# Minibinder candidates against an archaeal nucleotide pyrophosphohydrolase

The surface covered by this binder is mostly one face of a long helix on the target, plus the loop that follows it. The helix begins with greasy side chains, continues through a stretch where acidic and basic residues alternate, and runs into a glycine- and lysine-rich loop. The target is the nucleotide pyrophosphohydrolase from Candidatus Pacearchaeota archaeon, possibly a single domain of it. Enzymes of this family cleave nucleotides and release pyrophosphate. All structures and all changes in binding described here were computed, not measured.

Target sequence: MDEMKIEEAQDKVDDLINHYGGYWEPLSMLARLVEEVGELSRAMNIKHGGKKAKFEGDGRDVEKELSDIIFTILAIANKEGIDLGKEFEEKILLDYEKCKGVYDNDEKKIKCTNEEF

Starting binder (92 residues): SEDEELAEEVRRRVEVVERTIERYAGDPQFADVIRAARSLLRDVLELQEEIEEEEDPEVIRNNFDDIFVDLELIAVLFKAIEDVLEAELAAN

Backbone model:
Amino acid sequence: MDEMKIEEAQDKVDDLINHYGGYWEPLSMLARLVEEVGELSRAMNIKHGGKKAKFEGDGRDVEKELSDIIFTILAIANKEGIDLGKEFEEKILLDYEKCKGVYDNDEKKIKCTNEEF
Amino acid sequence: SEDEELAEEVRRRVEVVERTIERYAGDPQFADVIRAARSLLRDVLELQEEIEEEEDPEVIRNNFDDIFVDLELIAVLFKAIEDVLEAELAAN
Repeated sequence: MDEMKIEEAQDKVDDLINHYGGYWEPLSMLARLVEEVGELSRAMNIKHGGKKAKFEGDGRDVEKELSDIIFTILAIANKEGIDLGKEFEEKILLDYEKCKGVYDNDEKKIKCTNEEF
Repeated sequence: SEDEELAEEVRRRVEVVERTIERYAGDPQFADVIRAARSLLRDVLELQEEIEEEEDPEVIRNNFDDIFVDLELIAVLFKAIEDVLEAELAAN
């Protein structure tokens, strides 16, 4: 089983980027990320929406677009010195605390809400 | 009609996008941002052509949705340019 932790993914991305000449400027990484989000949006609409694929295989790119997005996010985190594993763990814990109030208040069930951010 | 109003709005926004791209196309600091904006704009223009040939209202609406997503992403790119320029002005 070849499971990869976020910290390990950041390290692998750092190794790859440094092997091929180092990090881009921050504005360039942002531009790449925004472009990849647009590509994901099109892939999602082809796969799940009403948009028809232009050619065979056109709708199979969602997993590749998500991988490209994660790569770029990991690169930005590395460049900024951010421990993404730690930040994401804290986010998960905070979101559980918000859902805890929902269960206590209703005692039965209601869906968690995360719109107040 | 609603589709005609949406199409006119798209044309207006494309004109603004094209002017903004032209304004910054020669600045190497923004070369990657302008490349990304051109890529998104190309998608918008292709979706416009698809809408003109399409008769299914649901597909037309989905194509407009895709267009507006691309236009909003372009706006994010242009905001980033403005932020850099504002920071440079404040530093001088």

In the starting model, two binder helices lay against the target. On helix 2, the binder's Asp32, Arg35, Ser39, Asp43, Glu46 and Glu50 made polar or charged contacts, while Val33 and Ala36 sat on the target's Leu27 and Ala31. On helix 3, Leu73 and Leu77 covered the target's Ala31, Val34 and Val37, and Asp66 reached Asn45 and Lys51. Each candidate below was built on the parent sequence, meaning the best design so far.

## Ala80Arg

Ala80 sits on binder helix 3, where its small side chain came just within reach of the target's Leu27 and Leu30. The change put a long, positively charged side chain there. Our model suggests that Ala80Arg severely hinders recognition of the target, so the parent sequence was kept. The arginine could not be placed with confidence, so no new contact can be described. A likely reason is that a bulky charge suits neither leucine.

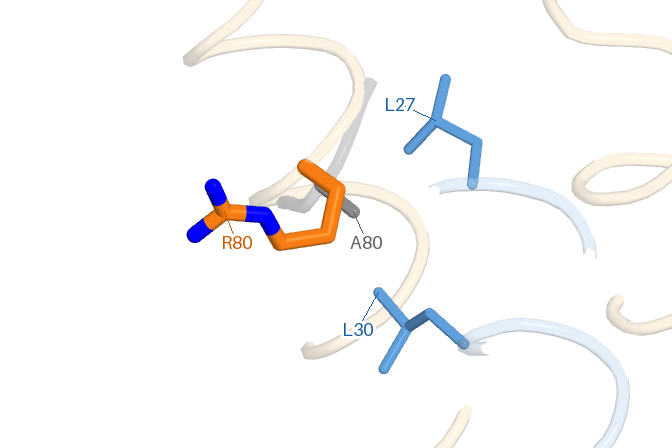
Ala80Arg beside the target's Leu27 and Leu30, with the old side chain in gray, the new one in orange and the target's residues in blue. Each close-up shows one of several predicted models, with close polar atoms joined by dashes; the text goes by what most predictions agree on, which may be fewer bonds.

## Asn62Tyr/Val69Ser

Both positions are on binder helix 3. Asn62 lay at the edge of the target's Asn45, Gly49, Gly50 and Lys51, and Val69 lightly met Ser41. If Asn62Tyr/Val69Ser is engineered into this binder, the target is predicted to find it a more or less unchanged partner, and the parent sequence stayed. Tyr62 now rested on Gly49 and Gly50, while Ser69 still only grazed Ser41. The extra tyrosine contact probably added little, though the pair cannot be separated.

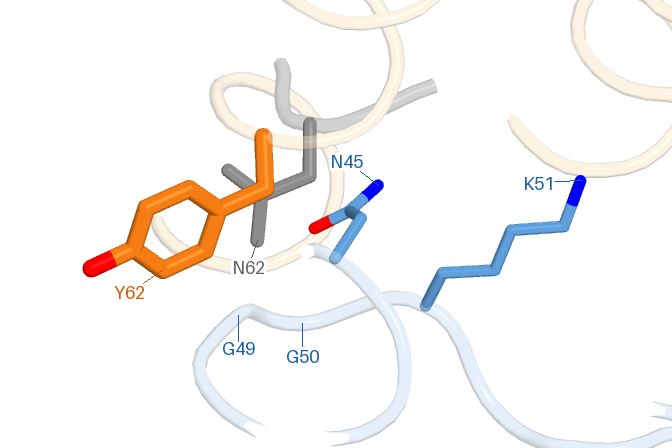
Asn62Tyr near the target's Asn45, Gly49, Gly50 and Lys51.

## Asp70Asn

Asp70, on binder helix 3, had only a marginal contact with the target's Gly38. The change kept nearly the same size but removed the negative charge. The Asp70Asn mutant should bind the target far more avidly than the running best, and it became the new parent sequence. Asn70 itself touched Gly38 as lightly as before. Elsewhere, the binder's Ser39 settled against Glu35, Glu46 paired with Arg42, and Asp43 came close to the like-charged Glu39. These contacts only partly account for so large a gain; losing a negative charge near an acidic stretch of the target may have helped.

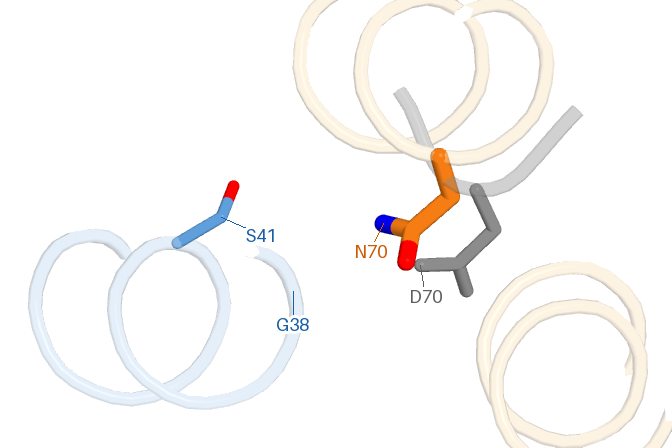
Asp70Asn near the target's Gly38 and Ser41.

## Val69Ile

Val69 on binder helix 3 made slight contact with the target's Ser41, and isoleucine made this greasy side chain a little larger. Our model suggests that Val69Ile has next to no effect on recognition of the target, so the parent sequence did not change. Ile69 met Ser41 no more closely than valine had. The binder's Asp43 formed a salt bridge with Arg42, without a visible benefit overall. The position is probably too peripheral for one more carbon to matter.

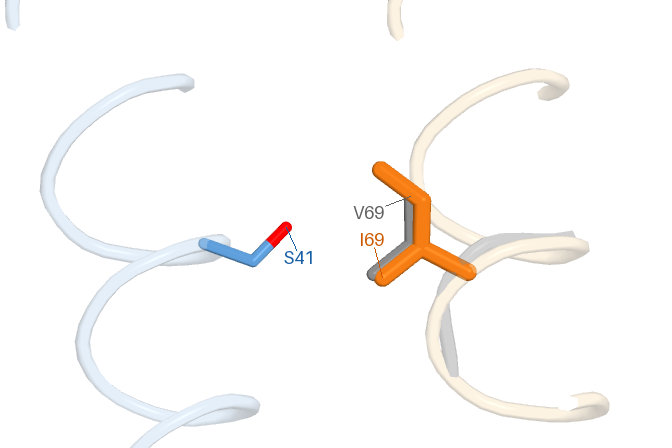
Val69Ile near the target's Ser41.

## Glu54Met

Glu54 lies in the loop between binder helices 2 and 3, and in the parent sequence it formed a salt bridge with the target's Lys52. If Glu54Met is engineered into this binder, the target should find it much the same partner; the parent sequence was retained. Met54 had no lasting contact with the target. Asp43 gained a salt bridge with Arg42, Arg35 moved away from the like-charged Arg32, and Asn62 lost its hydrogen bond to the backbone of Gly49. These shifts may have cancelled out the lost loop salt bridge.

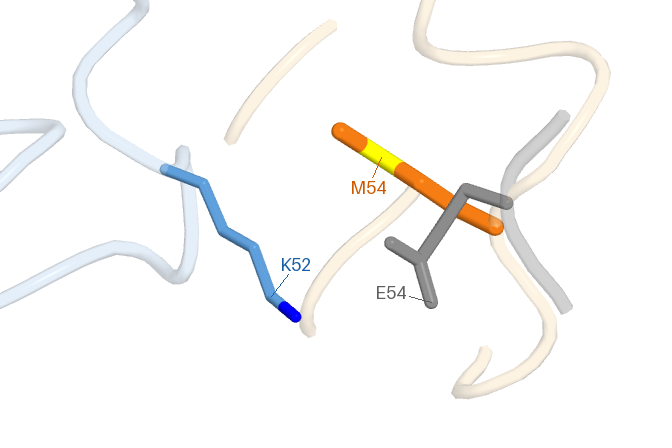
Glu54Met near the target's Lys52.

## Ala80Val

This candidate returned to position 80, where the parent alanine only skimmed the target's Leu27 and Leu30. Valine is larger but still uncharged and greasy. The Ala80Val mutant should bind the target less avidly than the running best, and it was not carried forward. Val80 did press against both leucines, so more contact did not mean better predicted binding. Even modest extra bulk may be too much at this spot.

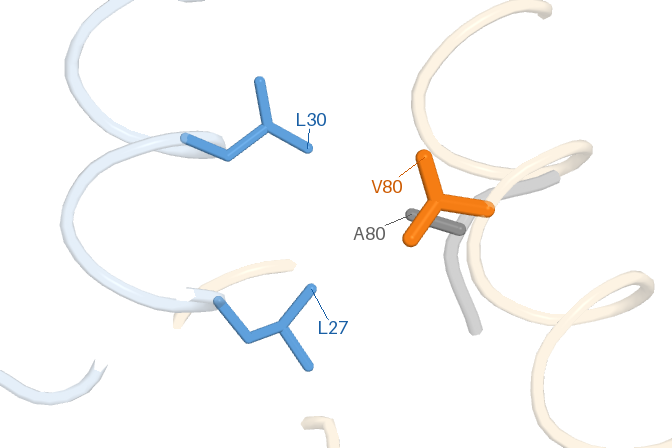
Ala80Val beside the target's Leu27 and Leu30.

## Asp43Phe/Asp66Glu

Asp43, on binder helix 2, sat uncomfortably close to the target's like-charged Glu39. Asp66, on binder helix 3, hydrogen-bonded to Ser41 and Asn45 and lay against Asn45. Our model suggests that Asp43Phe/Asp66Glu clearly enhances recognition of the target, and the pair entered the parent sequence. Phe43 lay across Gly38, Glu39 and Arg42. Glu66 kept its hydrogen bond to Asn45 and covered Ser41, Arg42 and Asn45. Removing the repulsion at Glu39 is a plausible contributor, but the two changes were not tested apart.

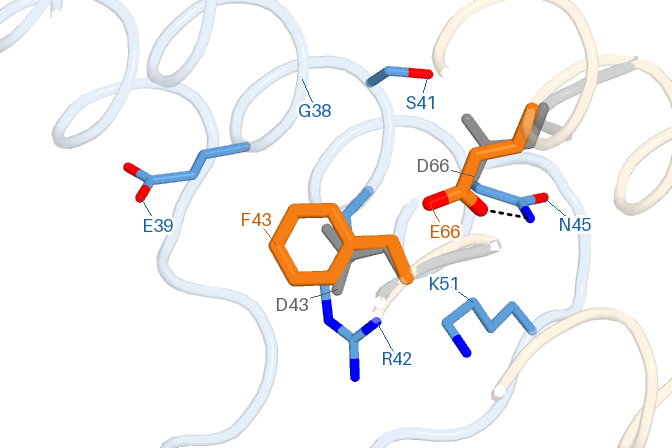
Asp43Phe and Asp66Glu around the target's Gly38, Glu39, Ser41, Arg42, Asn45 and Lys51.

## Asp32Glu/Ala80Tyr

Asp32, near the start of binder helix 2, hydrogen-bonded to the target's Ser28 and rested on it. Ala80 again lay at the fringe of Leu27 and Leu30. If Asp32Glu/Ala80Tyr is engineered into this binder, the target is expected to find it a far looser partner, so the parent sequence held. Glu32 still touched Ser28 but lost the hydrogen bond and approached the like-charged Glu35. Tyr80 covered both leucines. The lost hydrogen bond and the added bulk could each have contributed; the pair does not say which mattered more.

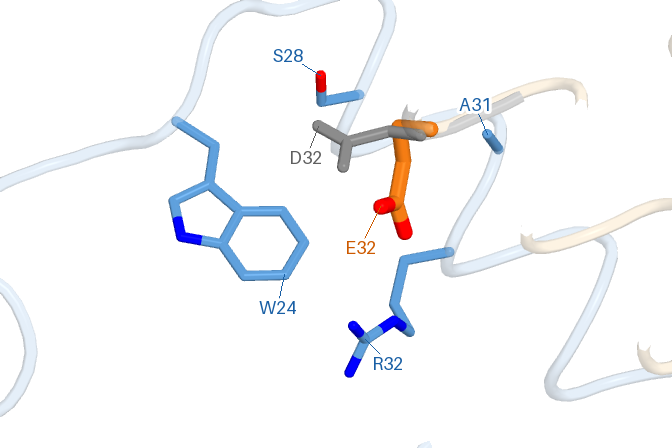
Asp32Glu near the target's Trp24, Ser28, Ala31 and Arg32.

## Glu55Thr

Glu55 is in the loop between binder helices 2 and 3 and had no steady contact with the target. The change swapped an acid for a smaller, uncharged side chain. The Glu55Thr mutant should bind the target about as well as the running best does, and the parent sequence stayed in place. Thr55 made no steady contact either, which fits a position that seems to lie outside the interface.

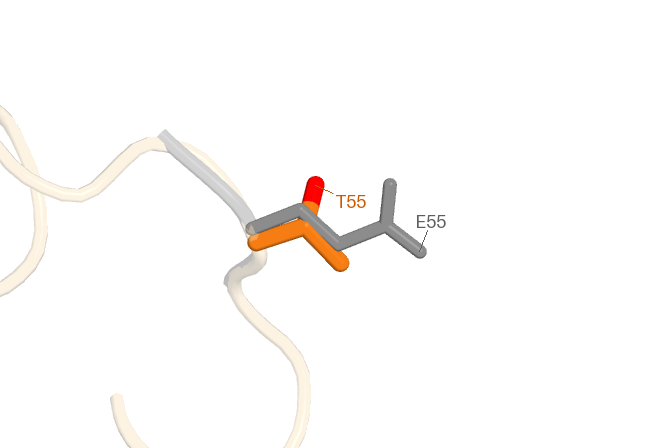
Glu55Thr in the binder's loop, with no target residue close enough to be drawn.

## Ala36Val/Asn63Phe

Ala36, on binder helix 2, sat against the target's Ala31, and Asn63, on binder helix 3, hydrogen-bonded to Asn45. Our model suggests that Ala36Val/Asn63Phe strongly hinders recognition of the target, and the parent sequence was left alone. Val36 touched Ala31 and Glu35, while Phe63 lay on Lys51 without the bond to Asn45. The binder's Ser39 lost its contacts with Glu35, and Phe43 came away from Gly38. The added size may have disturbed these neighbors, though neither change can be blamed alone.

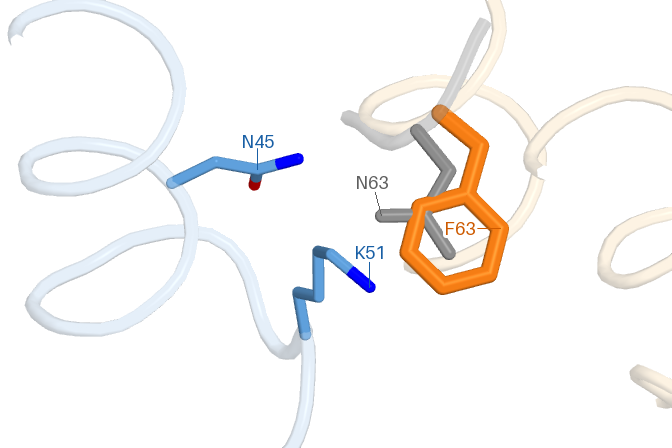
Asn63Phe near the target's Asn45 and Lys51.

## Glu50Asp/Glu72Asp

Glu50, toward the end of binder helix 2, formed a salt bridge with the target's Lys51. Glu72, on binder helix 3, had no steady contact. Both changes shortened an acid without removing its charge. If Glu50Asp/Glu72Asp is engineered into this binder, the target should find it a tighter partner, and the pair joined the parent sequence. Asp50 now formed salt bridges with both Lys51 and Lys54, while Asp72 still touched nothing steadily. The second lysine pairing is a reasonable explanation, but a share for Asp72 cannot be ruled out.

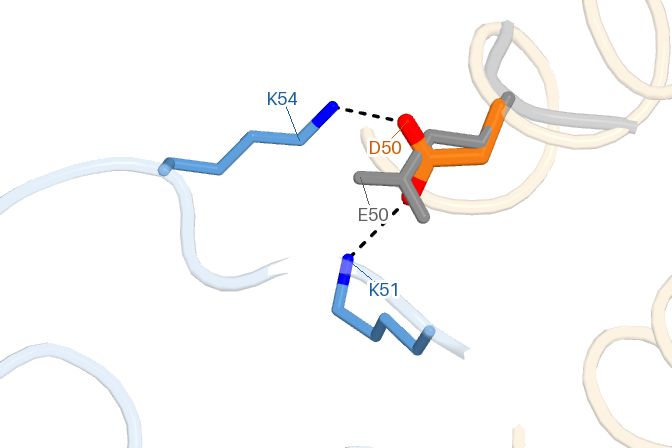
Glu50Asp near the target's Lys51 and Lys54.

## Leu40Phe

Leu40, on binder helix 2, was only in glancing contact with the target's Val34, Glu35 and Gly38. The Leu40Phe mutant should bind the target far less avidly than the running best, and it was dropped. Phe40 pressed on all three residues, but the binder's Ala36 lost its contact with Ala31 and Ser39 its hydrogen bond to Glu35. Arg35 also moved away from Arg32. The larger ring probably pushed better-placed neighbors out of position.

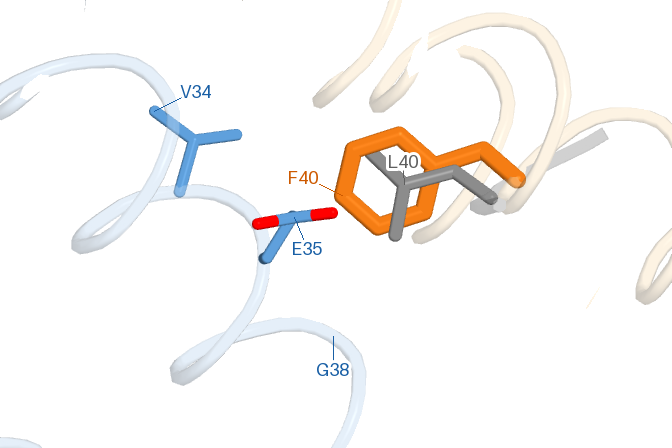
Leu40Phe near the target's Val34, Glu35 and Gly38.

## Glu66His

Glu66, on binder helix 3, lay against the target's Arg42 and Asn45 and hydrogen-bonded to Asn45. Our model suggests that Glu66His greatly hinders recognition of the target, so the parent sequence remained. His66 hydrogen-bonded to Ser41, including its backbone, and touched Asn45. Phe43 left Gly38 and Glu39 for Lys51, Glu46 paired with Lys54, and Asn62 bonded to Asn45. Several contacts were gained, so contact number does not explain the loss; the missing negative charge beside Arg42 might.

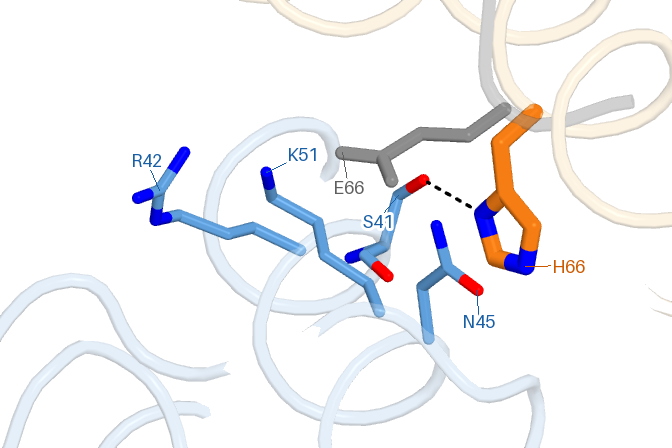
Glu66His near the target's Ser41, Arg42, Asn45 and Lys51.

## Ser39Lys/Glu52Ala

Ser39, on binder helix 2, hydrogen-bonded to the target's Glu35 and rested on it. Glu52, near the end of the same helix, had no steady contact. If Ser39Lys/Glu52Ala is engineered into this binder, the target is predicted to find it a largely unchanged partner, and the parent sequence stood. Lys39 formed salt bridges with Glu35 and Glu39, Ala52 touched nothing steadily, and Phe43 lost Gly38. The new charge pairs may simply have replaced what the serine already supplied.

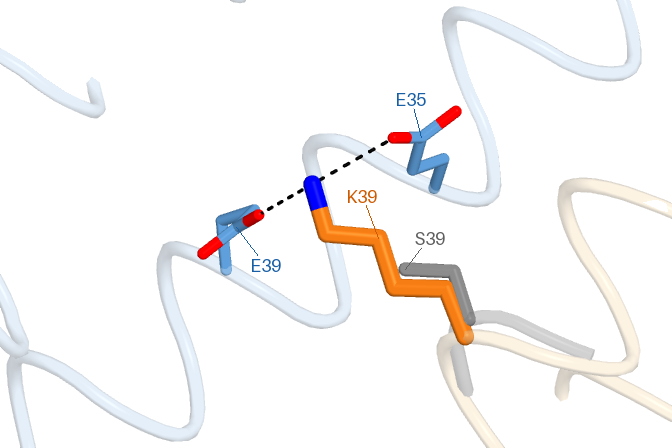
Ser39Lys near the target's Glu35 and Glu39.

## Ser39Thr/Glu66Asp

This candidate revisited two contact positions: Ser39, bonded to the target's Glu35, and Glu66, bonded to Asn45 and resting on Arg42 and Asn45. The Ser39Thr/Glu66Asp mutant should bind the target roughly as the running best does, and the parent sequence was not replaced. Thr39 kept both the hydrogen bond and the contact with Glu35. Asp66 turned to Ser41, hydrogen-bonding to it and lying against it. Both changes preserved the chemical character of the side chain, which probably explains the small effect.

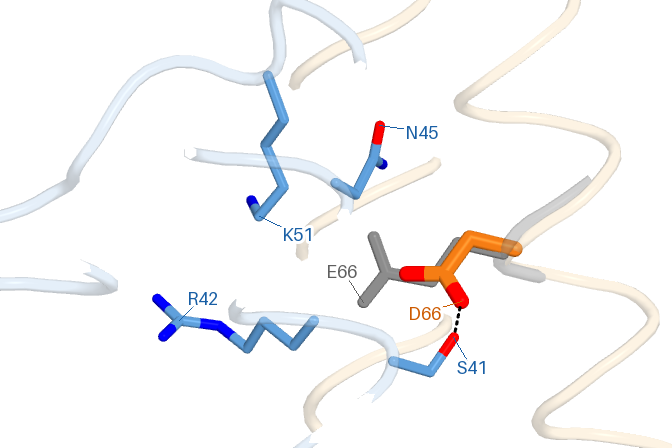
Glu66Asp near the target's Ser41, Arg42, Asn45 and Lys51.

## Val33Ser

Val33, near the start of binder helix 2, made a greasy contact with the target's Leu27. Serine is smaller and polar. Our model suggests that Val33Ser does not noticeably affect recognition of the target, and the parent sequence was kept. Ser33 only skirted Leu27 and Ala31, Phe43 lost Gly38, and Arg35 was no longer close to the like-charged Arg32. Relief of that repulsion may have made up for the weaker greasy contact.

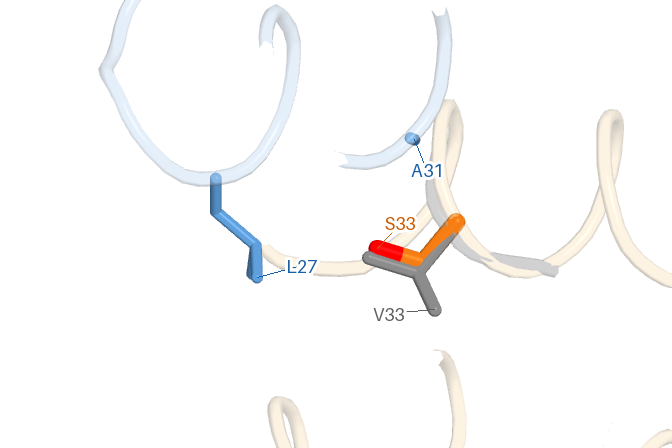
Val33Ser near the target's Leu27 and Ala31.

## The final design

The best design overall carried Asp43Phe, Glu50Asp, Asp66Glu, Asp70Asn and Glu72Asp, and was predicted to bind far better than the starting binder.

Final binder: SEDEELAEEVRRRVEVVERTIERYAGDPQFADVIRAARSLLRFVLELQEDIEEEEDPEVIRNNFDEIFVNLDLIAVLFKAIEDVLEAELAAN

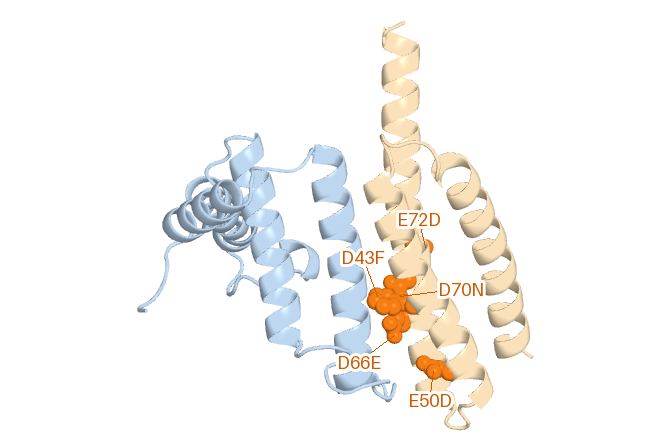
The whole final complex, with the target in pale blue, the binder in pale orange and the side chains that differ from the start as orange spheres.

## What this target wants from a binder

The predictions favor a greasy patch at the start of the target helix, formed in the final model by the binder's Phe30, Val33, Ala36, Leu73 and Leu77 over Leu27, Ala31, Val34 and Val37. Not all of it is equally demanding: serine at position 33 was tolerated. Position 80 favors a small side chain, since arginine and valine each lowered predicted binding, and tyrosine did no better alongside Asp32Glu. Leucine is preferred to phenylalanine at position 40.

Along the middle of the helix, charge matters. Asparagine is strongly favored over aspartate at position 70, even though the contacts only partly show why. Phenylalanine at position 43 looks suitable beside Glu39 and Arg42, but it was tested only together with Asp66Glu. Position 66 appears to need an acid: glutamate and aspartate both served, while histidine did not. Position 39 accepted serine and, in paired changes, threonine or lysine, all of which could engage Glu35.

At the lysine-rich loop, acids on the binder fit best. Asp50 is favored for reaching both Lys51 and Lys54, with some doubt because Glu72Asp came with it, and Glu46 supports it by pairing with Arg42 and Lys51. The binder's own loop at positions 54 and 55 is forgiving.

What to avoid, on these predictions, is bulk added for its own sake. At positions 40 and 80, larger side chains touched more of the target and were still predicted to bind worse. The pair at positions 36 and 63 points the same way, though less certainly.